Student: The target is a rhodanese domain-containing protein from Helicobacter: MNYSPIHPSSAEPICSANVIALLENTPDIQIIDIRESSDYAVDHIDGAKNFPMQDFASLSQEILAHPQTAYLLHCYSGYTVSVYGSYLVEMGAKNVYYFDESFYELKQALQNHHKQEQ

The starting nanobody is: QVQLVESGGGLVQPGGSLRLSCAASGSISRVPLMGWYRQAPGKQRELVAHIFSDGSTNYADSVKGRFTISRDNAKNTVYLQMNSLKPEDTAVYYCNEFSVSRSPSNPRDYIAHLSWGQGTQVTVSS

Folding the sequences together gives this model.
Amino acid sequence: MNYSPIHPSSAEPICSANVIALLENTPDIQIIDIRESSDYAVDHIDGAKNFPMQDFASLSQEILAHPQTAYLLHCYSGYTVSVYGSYLVEMGAKNVYYFDESFYELKQALQNHHKQEQ
Amino acid sequence: QVQLVESGGGLVQPGGSLRLSCAASGSISRVPLMGWYRQAPGKQRELVAHIFSDGSTNYADSVKGRFTISRDNAKNTVYLQMNSLKPEDTAVYYCNEFSVSRSPSNPRDYIAHLSWGQGTQVTVSS
């Protein structure tokens, strides 16, 4: 887990080392991809919903309307979701996690876990 | 990106009213989200109200029916009209804005911009 202490984190950071445990302990967690829809269309995490960051108003309303639902946010590099996640908690969100590494590290962690289950 | 200055706080009796203003140094017409938050001594900062660029609003349950957020894009100002004030409304009130732009070093990513004002004190006491 590699996140900067210069951003006050009120959402929970998740890294490659602990993302599998999160997904296994929270099977109904919603994975949210805030990258551009064109990037999502090329490649994305299986099961992830796409809310490009330009549409963050609708994403924020969705998360706030479902305070019991857990959300795992990810972006291209991890930077944007760390700031947005903190703001969501300021707005009253309760079950928000963010992936504090790149999209490619998230994919690699999930692919490696899938191979181990084979 | 913009500088935010709150004003309109003060001392008021229970049942009274105040109007807070948040003046932005730049245009707010395309800022997607602006809000008012408050922090009482010894408590976490909490949302009071926010307003999206399309005019839609959301309020904390504790202030619904008593407080109204609005924006005046021509004056680059966001307001919080506070009616029927109670002692539990005593806090420092902060205005903020949230926006995004493309990262100049990695255009496939967004930079999130979160700006806060310095706050204005509201005290509700008999």

Every structure and binding outcome here is computed rather than measured.

Does isoleucine in place of the binder's Val31, numbering straight along the chain, reduce binding to the target?

Tutor: No, predicted binding holds. Neither side chain makes lasting contact with the target from this CDR1 position, so the extra carbon probably has little to act on. The starting design remains the running best.

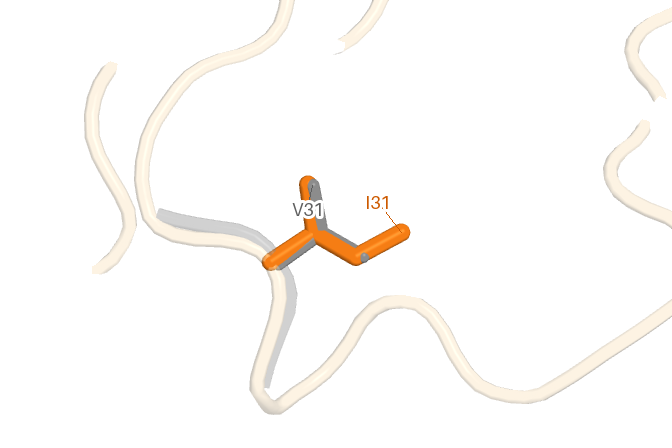
Isoleucine (orange) in place of Val31 (gray), with no target residue (blue in other close-ups) near enough to draw. Dashes in these pictures mark polar contacts in a single prediction; a bond that most other predictions lack is treated as absent in the text.

Student: Would leucine in place of Phe98 make the binder better?

Tutor: Probably, yes, by the predictions. This CDR3 phenylalanine lies against the target's Phe56, Tyr84 and Tyr87. Leucine keeps those partners and adds Met91. The binder shifts, bringing its Val100, Asp109 and Ala112 into new contacts while its Leu33 leaves the target's Phe56 and Tyr87. A smaller, flexible hydrophobic side chain may settle more easily among the rings. This mutant becomes the running best.

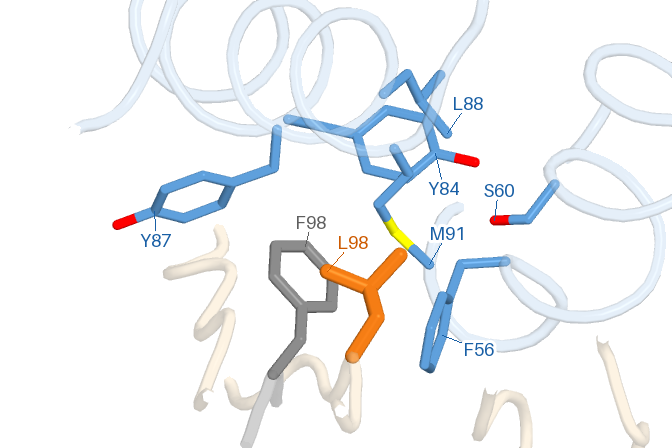
Leucine in place of Phe98, with target residues including Phe56, Tyr84, Tyr87 and Met91.

Student: Is binding preserved, improved, or reduced with threonine in place of Asp109?

Tutor: Greatly reduced, in the model. The CDR3 aspartate hydrogen-bonds to the target's Ser77 and rests against Tyr79. Threonine only grazes the target's Tyr76, and the binder moves. Its hydroxyl seems a poor substitute for the carboxylate, a strong hydrogen-bond acceptor. Asp109 stays.

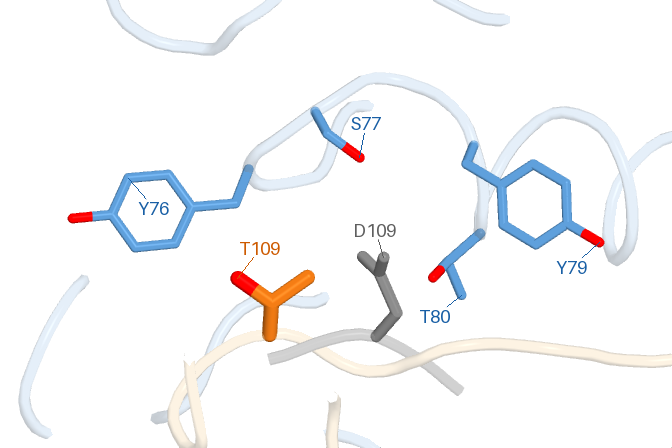
Threonine in place of Asp109, with the target's Tyr76, Ser77, Tyr79 and Thr80.

Student: How does tryptophan in place of Arg108 alter the way the binder recognises the target?

Tutor: Recognition is predicted to worsen. This CDR3 arginine forms a salt bridge with the target's Asp39, and both touches and hydrogen-bonds to Tyr76. Tryptophan still lies against Tyr76 in a shifted pose, but makes neither polar link, which may account for the decline. Arg108 is kept.

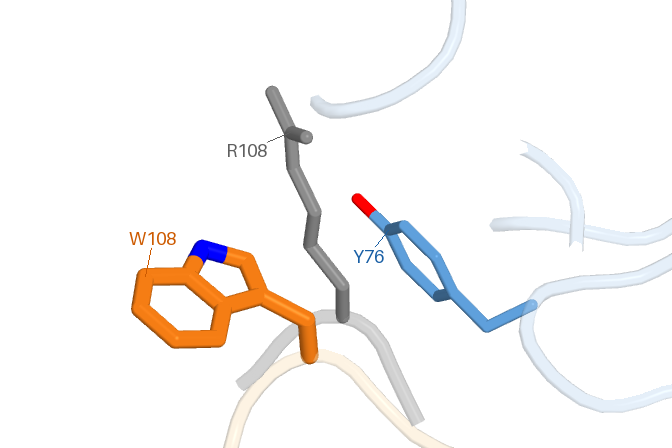
Tryptophan in place of Arg108 beside the target's Tyr76, with the old binder overlaid on the new pose.

Student: Does phenylalanine in place of Leu114 reduce binding?

Tutor: Yes, predicted binding falls sharply. Leucine, in CDR3, sits against the target's Tyr87, Glu90 and Met91. The mutant cannot be placed reliably, so its contacts are unknown, though a rigid ring may be too bulky beside this helix. The running best stands.

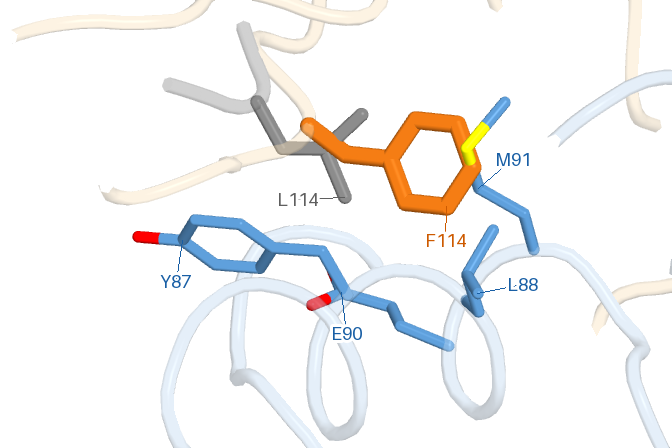
Phenylalanine in place of Leu114, overlaid on the earlier pose with the target's Tyr87, Leu88, Glu90 and Met91.

Student: Would methionine in place of Ser99 make the binder better?

Tutor: Probably not; it looks far worse in the model. This CDR3 serine just brushes the target's Phe56, and methionine finds no stable partner. The binder shifts, and its Arg102 loses a salt bridge to the target's Glu36. The local contacts explain little, but the longer side chain might disturb the loop. Ser99 stays.

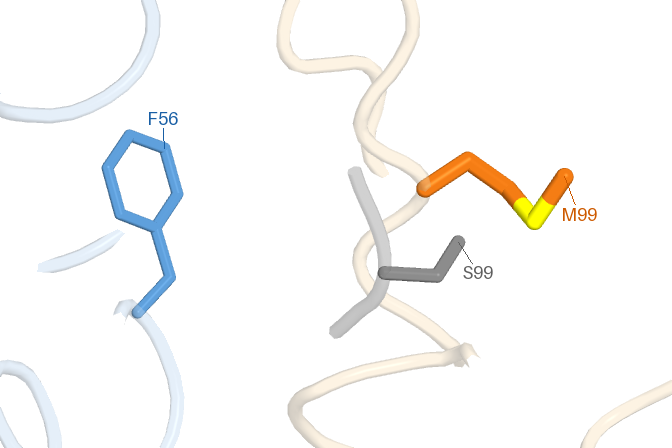
Methionine in place of Ser99, with the target's Phe56.

Student: Is binding preserved, improved, or reduced with glutamate in place of Leu98?

Tutor: It is expected to be much reduced. Leucine nestles among the target's Phe56, Tyr84, Tyr87 and Met91, whereas the mutant has no convincing binding arrangement. Burying a charge in that hydrophobic patch would probably be costly. Leu98 is retained.

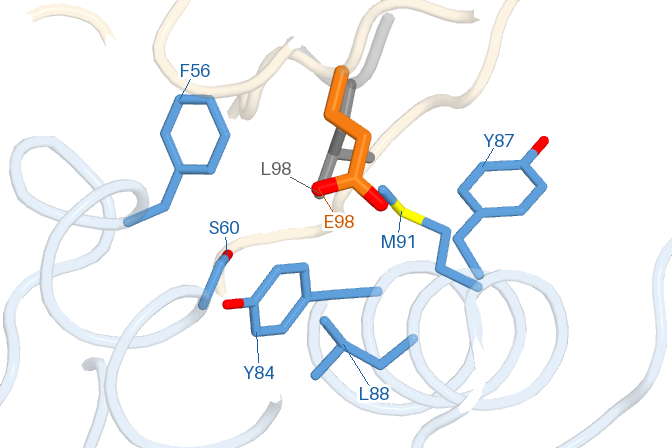
Glutamate in place of Leu98, overlaid on the earlier pose with target residues including Phe56, Tyr84, Tyr87 and Met91.

Student: How does lysine in place of Leu114 alter recognition?

Tutor: Modelled recognition improves greatly. Lysine keeps leucine's contact with the target's Tyr87, gives up Met91, and adds a hydrogen bond to Ser86 and a salt bridge to Glu90. The pose shifts, returning the binder's Leu33 to the target's Phe56 and Tyr87. A slender chain with a charged tip seems to suit this partly polar spot better than leucine or phenylalanine. The running best now carries Leu98 and Lys114.

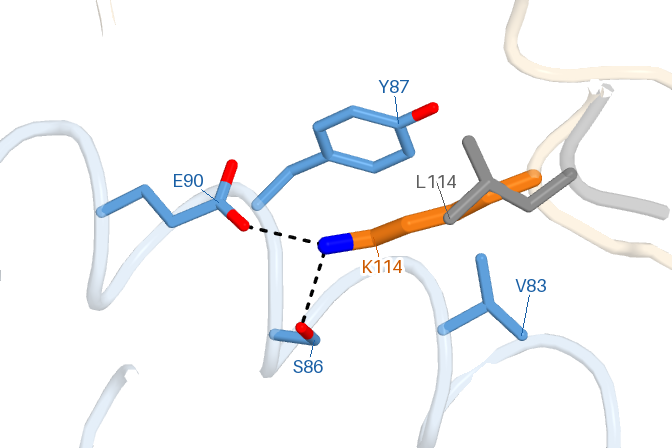
Lysine in place of Leu114 beside the target's Val83, Ser86, Tyr87 and Glu90, with the old binder overlaid on the new pose.

Student: Does serine in place of Asp54 reduce binding?

Tutor: Yes, the predicted drop is large. This CDR2 aspartate only skims the target's Ala57, yet the mutant yields no dependable pose. So faint a contact does not explain the result. Asp54 stays.

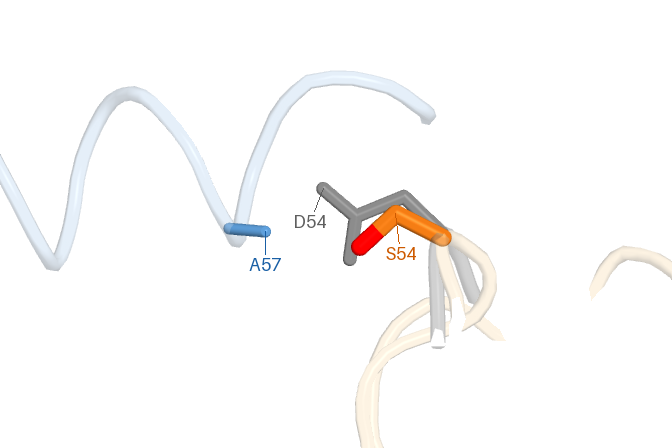
Serine in place of Asp54, overlaid on the earlier pose with the target's Ala57.

Student: Would isoleucine in place of Leu33 make the binder better?

Tutor: Probably not; the prediction is far worse. This CDR1 leucine fits against the target's Phe56, Tyr87 and Met91, and with isoleucine the binder's placement becomes uncertain. The two are the same size, so branching nearer the backbone may spoil the fit. Leu33 is kept.

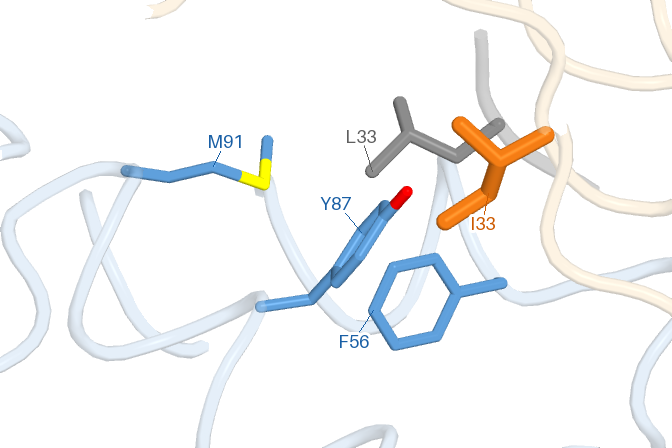
Isoleucine in place of Leu33, with the target's Phe56, Tyr87 and Met91.

Student: Is binding preserved, improved, or reduced with glutamate in place of Asp54?

Tutor: Strongly reduced, as computed. Glutamate keeps the charge and meets the target's Ala57 more fully than aspartate does, so the contacts again offer no explanation. Since serine also fares badly, the loop may need both aspartate's length and its charge. The running best is unchanged.

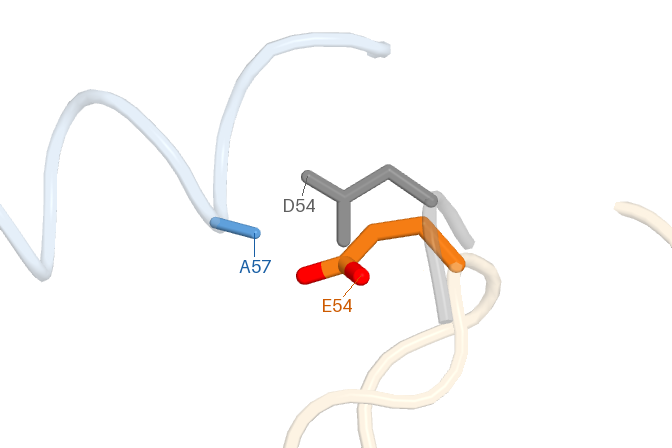
Glutamate in place of Asp54, with the target's Ala57.

Student: How does tyrosine in place of Asp109 alter recognition?

Tutor: Predicted recognition worsens greatly. In the running best, aspartate leans on the target's Tyr76 and hydrogen-bonds to Ser77. Tyrosine loses both, only grazing the target's Tyr79 as the binder moves. Like threonine, it seems unable to replace the carboxylate's bond. Asp109 remains.

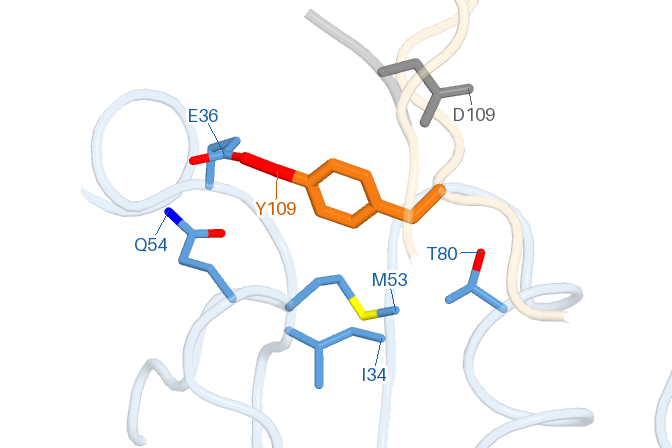
Tyrosine in place of Asp109, with the target's Ile34, Glu36, Met53, Gln54 and Thr80 and the old binder overlaid on the new pose.

Student: Does isoleucine in place of Pro32 reduce binding?

Tutor: No, it increases predicted binding. The CDR1 proline touches the target's Met53 and Phe56, and isoleucine keeps only Phe56. Among other adjustments, the binder's Leu47 reaches the target's Met91, while its Lys114 loses the salt bridge to Glu90. These exchanges do not clearly explain the gain, though isoleucine may fit the ring better or free the backbone. Ile32 joins the running best.

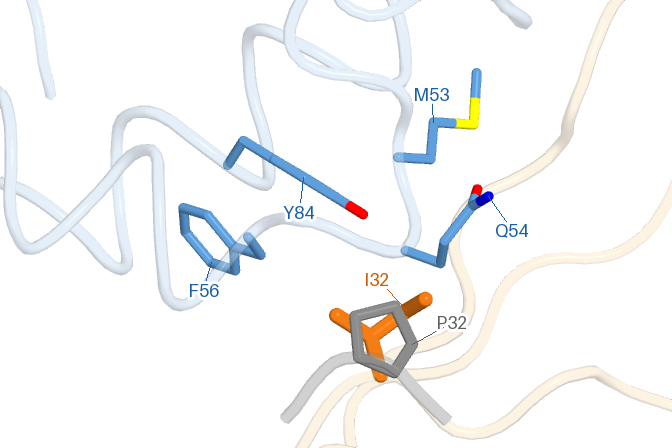
Isoleucine in place of Pro32, with the target's Met53, Gln54, Phe56 and Tyr84.

Student: Would serine in place of Ile32 make the binder better?

Tutor: Probably not; it is modelled as far worse. Serine loses isoleucine's hold on the target's Phe56, and the binder's Leu98 parts from that ring too. A small polar side chain probably offers too little hydrophobic surface. Ile32 stays.

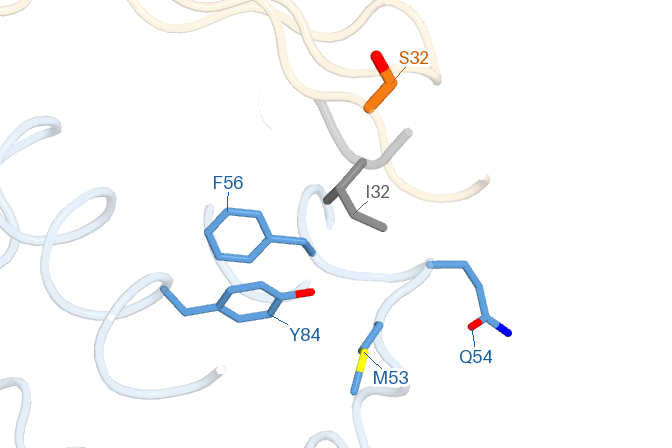
Serine in place of Ile32, with the target's Met53, Gln54, Phe56 and Tyr84.

Student: Is binding preserved, improved, or reduced with threonine in place of Ile32?

Tutor: Reduced, in the prediction, though less than with serine. Threonine branches like isoleucine and still touches the target's Phe56, but being smaller and more polar, it likely covers the ring less well. The running best keeps isoleucine.

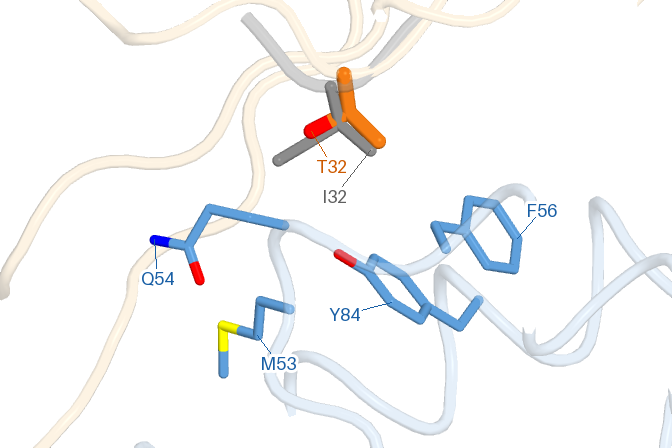
Threonine in place of Ile32, with the target's Met53, Gln54, Phe56 and Tyr84.

Student: How does threonine in place of Asp109 alter recognition now that the binder has Ile32 and Lys114?

Tutor: Recognition is again expected to worsen. Aspartate's contact with the target's Tyr76 and hydrogen bond to Ser77 fade to glancing touches, which again suggests that the bond matters. Asp109 stays.

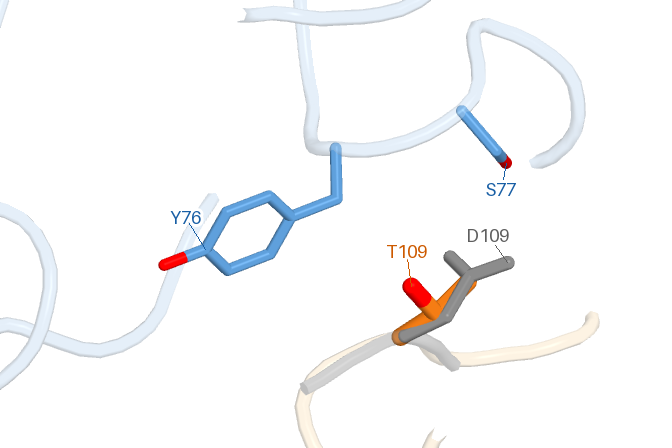
Threonine in place of Asp109, with the target's Tyr76 and Ser77.

Student: Which design is best overall?

Tutor: The mutant with Ile32, Leu98 and Lys114, which has a confidently modelled interface and is predicted to bind far better than the start.

Its sequence is: QVQLVESGGGLVQPGGSLRLSCAASGSISRVILMGWYRQAPGKQRELVAHIFSDGSTNYADSVKGRFTISRDNAKNTVYLQMNSLKPEDTAVYYCNELSVSRSPSNPRDYIAHKSWGQGTQVTVSS

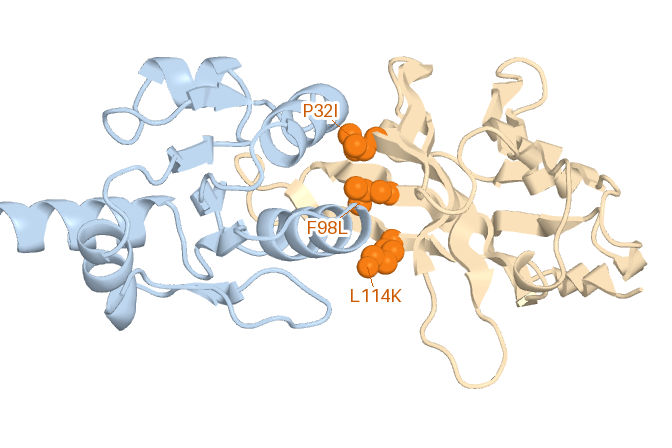
The whole final complex, with the target pale blue, the binder pale orange and the side chains that differ from the start as orange spheres.

Student: What does this target want from a binder?

Tutor: The predictions favor well-fitted aliphatic side chains against the target's helical patch of Phe56, Tyr84, Tyr87 and Met91: isoleucine at binder position 32 and leucine at 33 and 98. At the patch's edge they favor lysine at 114, lying along the target's Tyr87 and bonding to Ser86.

Against the target's loops, they favor aspartate at 109 to bond with Ser77, and arginine over tryptophan at 108 beside Tyr76. The binder's Tyr37, Asn96 and Tyr110 add modelled hydrogen bonds to the target's Glu90, Tyr87 and Glu36, respectively, though no mutant tests them.

They disfavor a negative charge at binder position 98, small polar residues at 32, and aromatic rings at 109 or 114. They also caution against seemingly mild changes, such as isoleucine at 33 or glutamate at 54, and favor keeping the binder's Asp54 and Ser99, however little those touch the target.